The target is an intracellular sulfur oxidation protein of the DsrE/DsrF family.

Target sequence: MNQNNRPLVLKVILHAPTATALERARNNAANLRRGAPDADVRIVVNAQAVAAALDTAHGELDSITWVCPNTLARTKRENREPLQVLSGPAVLEIALMQQAGWTYIRA

Starting binder sequence: SVAIYYALDKLFDLLIDVRNGDAATRREARQEIRDVMRDAERAGPATVRRQLAWFEPEEQAAILDIFRSGR

Modelled complex:
Amino acid sequence: MNQNNRPLVLKVILHAPTATALERARNNAANLRRGAPDADVRIVVNAQAVAAALDTAHGELDSITWVCPNTLARTKRENREPLQVLSGPAVLEIALMQQAGWTYIRA
Amino acid sequence: SVAIYYALDKLFDLLIDVRNGDAATRREARQEIRDVMRDAERAGPATVRRQLAWFEPEEQAAILDIFRSGR
């Protein structure tokens, strides 16, 4: 018994609030893009992971990594290209993305 | 209301200051955590649970210890 098949278009947030979670998020993002190449994947970092992302570059995934502007300001750090900066607090942006149909995964 | 998301975002960053700040910064961060948790408690136990659910158990314990110590 089959329902209508709809193409699955995955939009995935990999949330990393710690340096260790960032390592997992980078591995998960690479695996997800390989296994589901049509998926839209974003790594969202806040808290301790912001400094980790700034300190250790990832040549392929930095362009889909979004950092919390409040954490940058509080820690007196400036963004580094090609890391993207969220337009608002990370938790609010995650909530808004979930309302827009993104799947949330805490890495 | 979006206020809860701003408070929750702040909690994540306050834990950095509690862990890594100097004495004055840690003291201020602990007071801000107490204020956030007091507001959540006034909104109800469901609000407290929703905020804490974003954190690992070790972080939850730290937040609750700070909240209790400010009685």

Every structure and every effect on binding described here comes from computation, and none from experiment.

Could you tell me whether leucine in place of the binder's Phe12 weakens its hold on the target?

Prediction: Yes, binding is far weaker. In the starting design, Phe12 on helix 1 rests against the target's Pro17, Ala47 and Val91. With leucine, no reliable binding arrangement emerges. Leucine is also hydrophobic, so this patch may need the size or flat face of an aromatic ring.

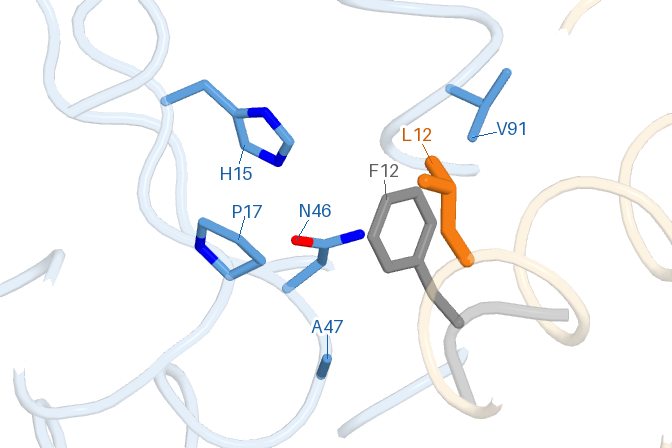
Leucine (orange) in place of Phe12 (gray), with the target's His15, Pro17, Asn46, Ala47 and Val91 in blue. In every panel, a dashed line is a polar contact in that particular model; the text counts only contacts that most of the models share.

Would a design with glutamine in place of Phe12 bind more weakly than the starting design, or more strongly?

Prediction: Much more weakly, most likely. The ring's contacts again give way to an uncertain placement of the binder. A flexible, polar amide is probably a poor partner for the target's nonpolar proline, alanine and valine.

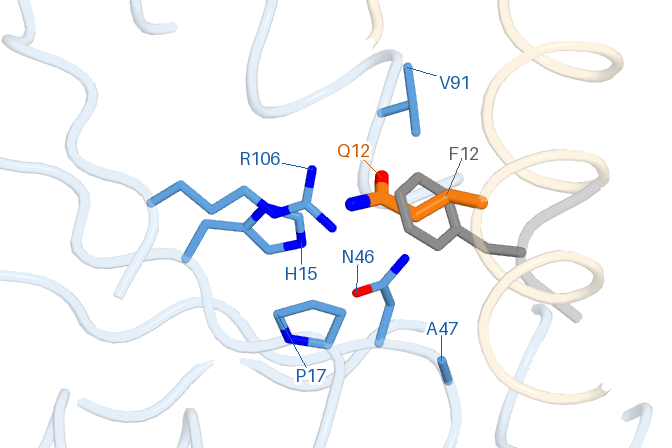
Glutamine in place of Phe12, with target residues including His15, Pro17, Ala47 and Val91.

Should I expect tryptophan in place of the binder's Glu56 to boost binding?

Prediction: No, expect about the same. Glu56, in a loop, forms a salt bridge with the target's Arg106, whereas tryptophan lies against that arginine and neighboring Ala107. The binder's Phe12 and Trp54 gain contacts with target His15 and Tyr104, respectively, but its Asp9 loses a hydrogen bond to target Asn70 and its Asp13 stops packing against target Thr71. Gains and losses may cancel, and Glu56 stays.

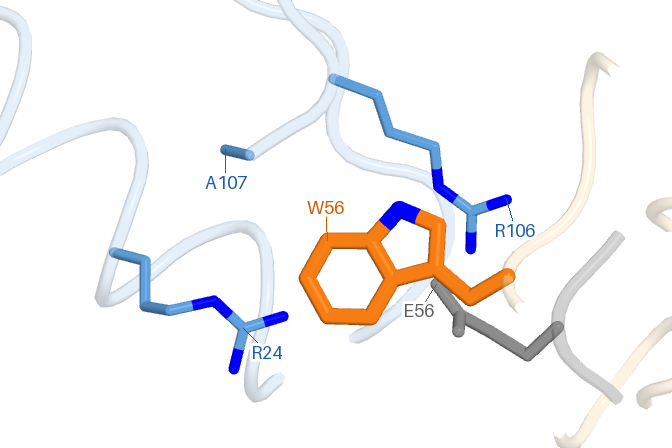
Tryptophan in place of Glu56, with the target's Arg24, Arg106 and Ala107.

Briefly, what does alanine in place of the binder's Asp9 do to binding?

Prediction: It impairs it. From helix 1, Asp9 hydrogen-bonds to the target's Asn70 and the backbone of Ala90, while touching Pro89 and Val91. Alanine's methyl group cannot accept hydrogen bonds, which may be why this design has no well-defined position on the target.

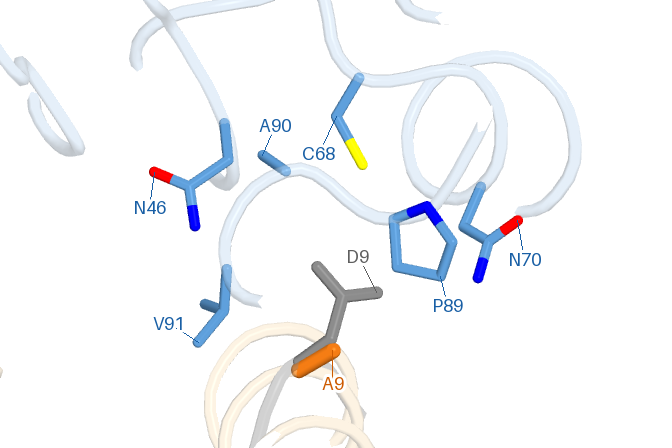
Alanine in place of Asp9, with target residues including Asn70, Pro89, Ala90 and Val91.

I wonder, does aspartate in place of the binder's Trp54 make for weaker binding?

Prediction: Yes, far weaker. Trp54, on helix 3, covers the target's Val91 and Ile94 and has a backbone hydrogen bond with its Arg106. The aspartate design yields no trustworthy complex. A small, charged group is presumably ill suited to the hydrophobic surface that the broad indole ring covers.

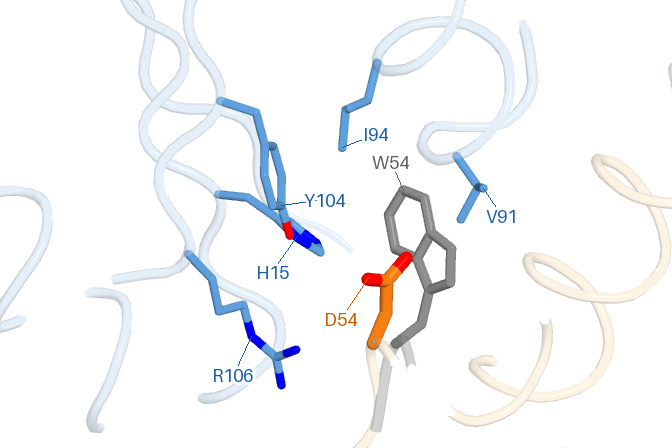
Aspartate in place of Trp54, overlaid on the earlier design's pose, with target residues including Val91, Ile94 and Arg106.

Would lysine in place of the binder's Glu56 weaken binding or strengthen it?

Prediction: Weaken it greatly, most likely. The loop's salt bridge to the target's Arg106 depends on a negative charge, and lysine brings a positive one. Repulsion could explain why the binder no longer settles convincingly.

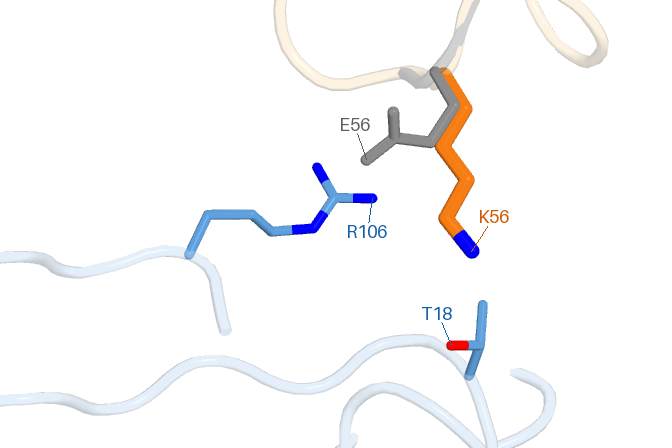
Lysine in place of Glu56, overlaid on the earlier design's pose, with the target's Thr18 and Arg106.

Should I expect a boost in binding from valine in place of the binder's Trp54?

Prediction: No, expect a decline. Tryptophan's packing against the target's Val91 and Ile94 gives way to an uncertain fit. Valine costs less than aspartate does, which suggests that hydrophobic character helps here but that a large side chain matters too.

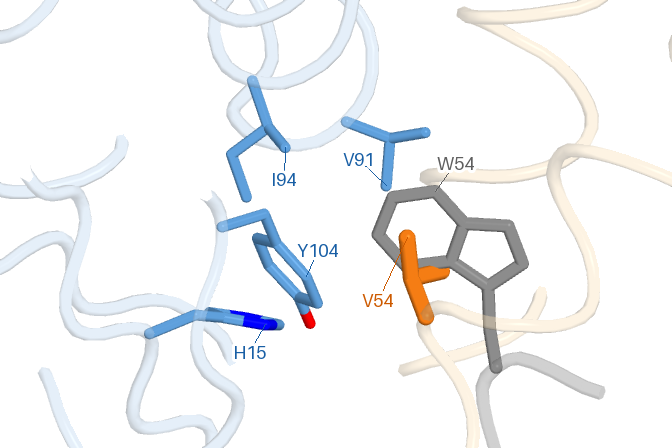
Valine in place of Trp54, with the target's His15, Val91, Ile94 and Tyr104.

In short, how does methionine in place of the binder's Ile16 affect binding?

Prediction: It improves it greatly. Ile16, on helix 1, touches only the target's Ala47, while methionine also reaches Gln48 and Thr75. Its longer, unbranched chain seems to follow the surface better. The binder's Asp9 also gains a hydrogen bond to the backbone of target Val91, and its Phe12 meets target His15. This becomes the best design so far, and Met16 is carried forward.

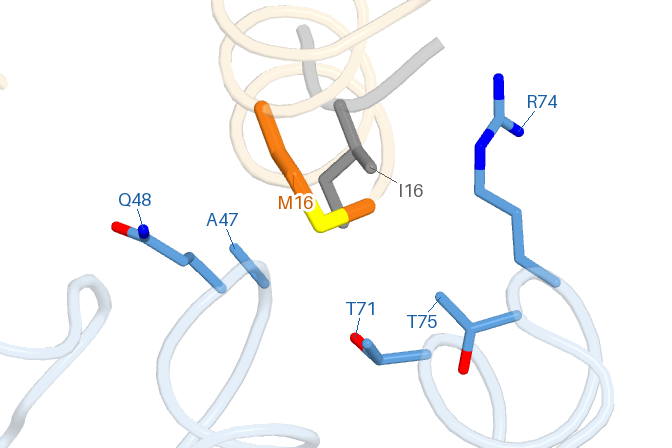
Methionine in place of Ile16, with target residues including Ala47, Gln48 and Thr75.

Might arginine in place of Phe12 make the best design so far a weaker binder?

Prediction: Yes, a far weaker one. Phe12 now sits against the target's His15, Pro17 and Val91. With arginine, the binder adopts a different pose, in which the new residue forms a salt bridge with target Asp40. The original patch probably cannot accommodate the charge, and the new pairing does not appear to compensate.

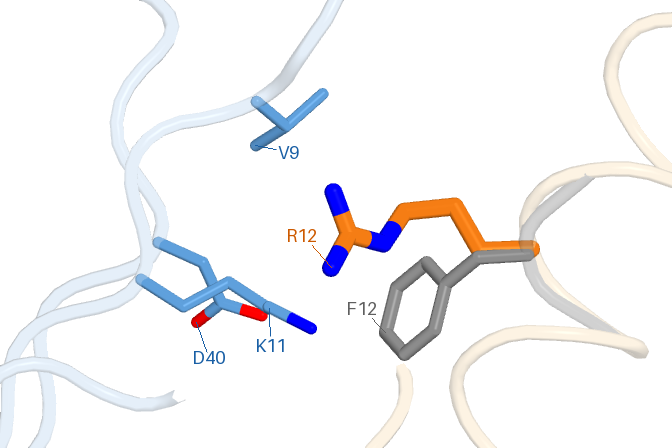
Arginine in place of Phe12, with the old binder overlaid on the new pose, beside the target's Val9, Lys11 and Asp40.

Would a design with threonine in place of Asn20 bind more weakly than the best design so far, or more strongly?

Prediction: More strongly, most likely. At this helix 1 position, both small polar residues only graze the target's Gln48, so the contacts do not explain the gain. Thr20 joins Met16 in the best design so far.

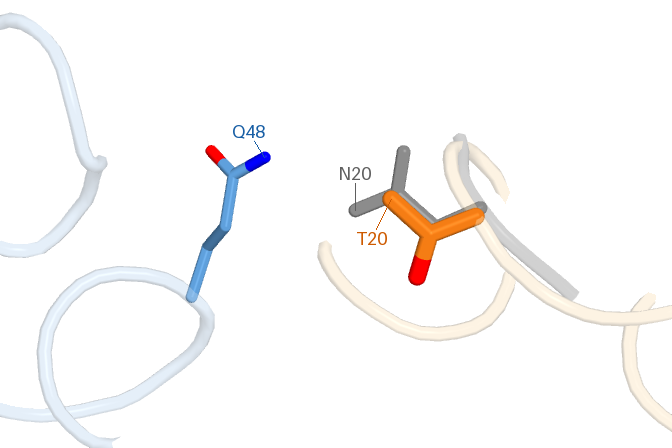
Threonine in place of Asn20, with the target's Gln48.

Should I expect arginine in place of the binder's Glu56 to strengthen binding?

Prediction: No, expect a steep decline. Glu56 lies against the target's Arg106 in the best design so far, and the arginine design cannot be placed reliably. As with lysine, the likely trouble is one positive charge facing another.

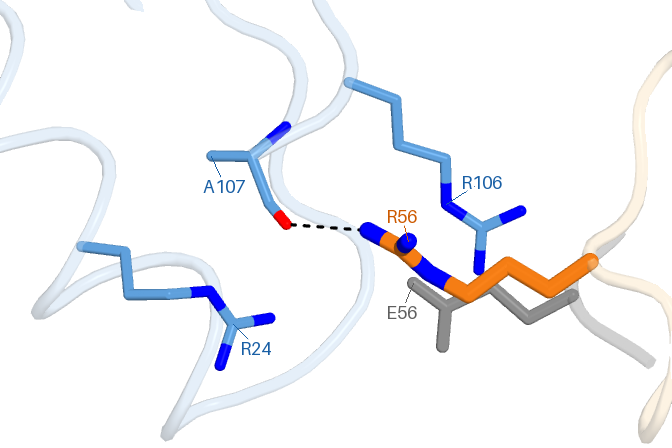
Arginine in place of Glu56, with the target's Arg24, Arg106 and Ala107.

Briefly, what happens to binding with phenylalanine in place of the binder's Leu14?

Prediction: It suffers badly. Leu14, on helix 1, only brushes the target's Arg74, whereas phenylalanine presses against it. Meanwhile, the binder's Glu32 loses its salt bridge to that arginine, and its Met16 loses contact with target Thr75. The bulky ring may disturb interactions worth more than the one it adds.

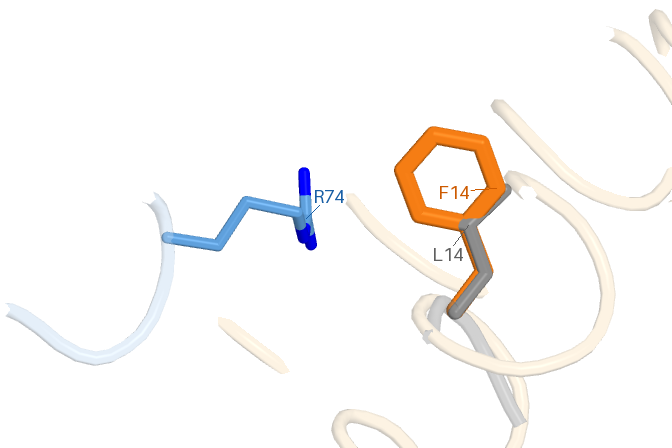
Phenylalanine in place of Leu14, with the target's Arg74.

Could you tell me if serine in place of the binder's Asp9 weakens binding?

Prediction: Yes, severely. Asp9 now hydrogen-bonds to the target's Asn70 and the backbones of Ala90 and Val91, and with serine the complex is poorly defined. A short, neutral hydroxyl side chain probably cannot serve all the partners that a carboxylate does.

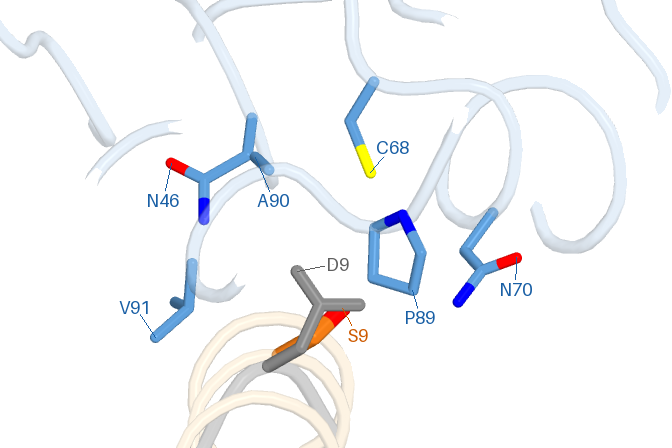
Serine in place of Asp9, overlaid on the earlier design's pose, with target residues including Asn70, Ala90 and Val91.

Would isoleucine in place of Leu8 make the best design so far bind more weakly, or more strongly?

Prediction: More strongly, most likely. Both residues lean from helix 1 onto the target's Val91, so the contacts alone give no reason. Isoleucine branches closer to the backbone and may simply fit more snugly. Ile8 is carried forward with Met16 and Thr20.

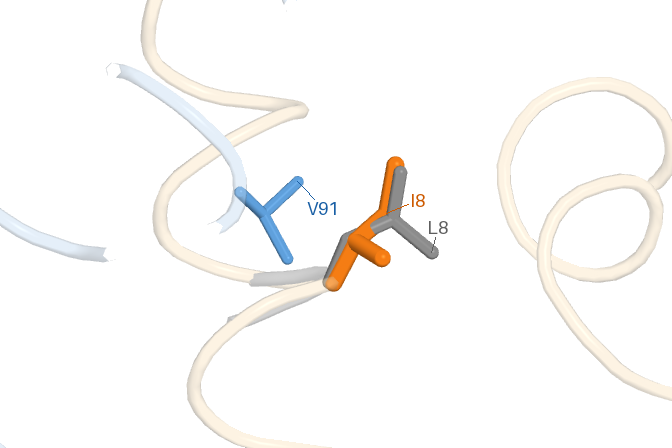
Isoleucine in place of Leu8, with the target's Val91.

Should I expect glutamine in place of the binder's Tyr5 to boost binding?

Prediction: No, expect a large drop. Tyr5, on helix 1, spreads across Val91, Leu92 and Ala95 of a target helix. The glutamine design finds no dependable placement, plausibly because a slim polar side chain cannot cover that nonpolar face as a ring does.

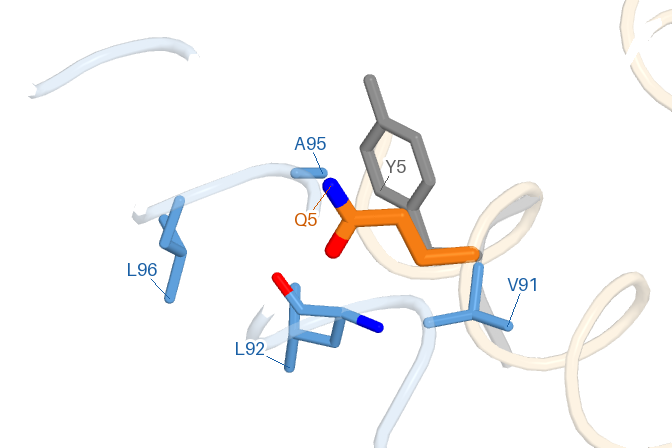
Glutamine in place of Tyr5, overlaid on the earlier design's pose, with the target's Val91, Leu92, Ala95 and Leu96.

In brief, how does tryptophan in place of the binder's Phe55 affect binding?

Prediction: It impairs it greatly. Phe55, in a loop, makes only glancing contact with the target's Arg106, yet tryptophan leaves the binding arrangement in doubt. So slight a contact does not account for the loss. The larger ring might disturb the binder's own packing or shift its neighbors Trp54 and Glu56.

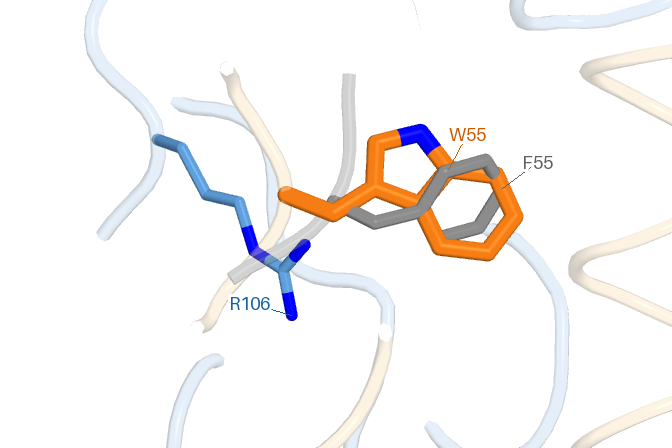
Tryptophan in place of Phe55, overlaid on the earlier design's pose, with the target's Arg106.

I wonder, does leucine in place of Tyr6 make this design a weaker binder?

Prediction: Not weaker, just about equivalent. Tyr6, on helix 1, touches the target's Pro89 and Leu92, and leucine keeps only Pro89. The extra contact seems to contribute little. The replacement is not carried forward.

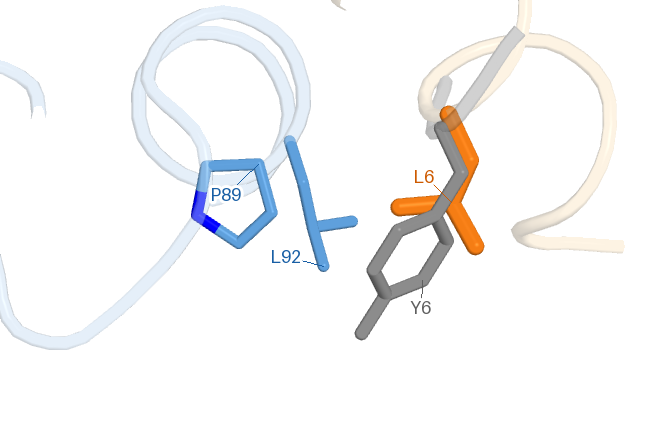
Leucine in place of Tyr6, with the target's Pro89 and Leu92.

Would a design with arginine in place of Glu28 bind more weakly than the best design so far, or more strongly?

Prediction: Probably neither; the two are roughly equal. Neither residue makes lasting contact with the target from this helix 2 position, which is probably why reversing the charge matters so little. Glu28 stays.

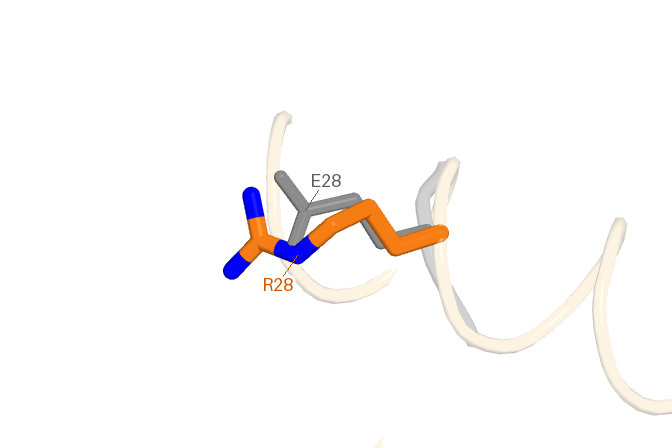
Arginine in place of Glu28, with no target residue close enough to be drawn.

Should I expect tyrosine in place of the binder's Phe12 to boost binding?

Prediction: No, expect essentially no change. Tyrosine preserves the contacts with the target's His15, Pro17 and Val91 and adds Asn46, while the binder's Trp54 loses its backbone hydrogen bond with target Arg106. Set beside leucine, glutamine and arginine, this result suggests that the aromatic ring is what counts. Phe12 is retained.

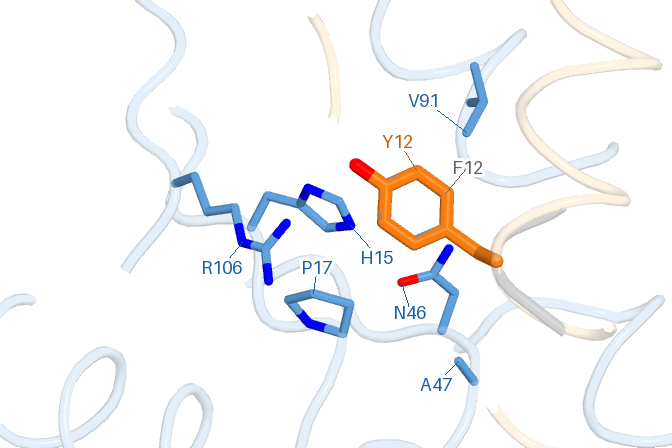
Tyrosine in place of Phe12, with target residues including His15, Pro17, Asn46 and Val91.

The best design overall has isoleucine in place of Leu8, methionine in place of Ile16 and threonine in place of Asn20. It is predicted to bind far better than the starting design, and its interface is modelled with confidence.

Final binder sequence: SVAIYYAIDKLFDLLMDVRTGDAATRREARQEIRDVMRDAERAGPATVRRQLAWFEPEEQAAILDIFRSGR

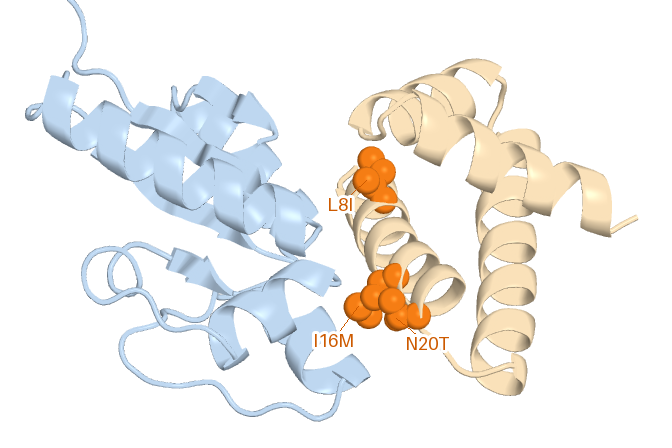
The whole final complex, with the target in pale blue, the binder in pale orange and the side chains that differ from the start as orange spheres.

Against this target, the predictions favor a binder that surrounds the target's Val91 with large hydrophobic side chains: tyrosine at binder position 5, isoleucine over leucine at 8, phenylalanine or tyrosine at 12, and tryptophan at 54. At 16 they favor methionine, which reaches the target's Ala47, Gln48 and Thr75. At 20 they prefer threonine to asparagine, for no evident reason.

Among polar contacts, they favor aspartate at binder position 9, hydrogen-bonded to the target's Asn70 and the backbones of Ala90 and Val91. In the best design, acidic residues also meet the target's arginines: binder Asp17 and Glu32 pair with Arg74, and binder Glu56 and Glu59 with Arg106. Of those four, only Glu56 is varied, and tryptophan serves about as well there. Binder position 6 likewise tolerates leucine, and 28 tolerates arginine.

The predictions weigh against a positive charge at binder position 56, a shortened, neutral side chain at 9, loss of the aromatic ring at 5, 12 or 54, and bulkier aromatic residues at 14 and 55, on the edge of the interface.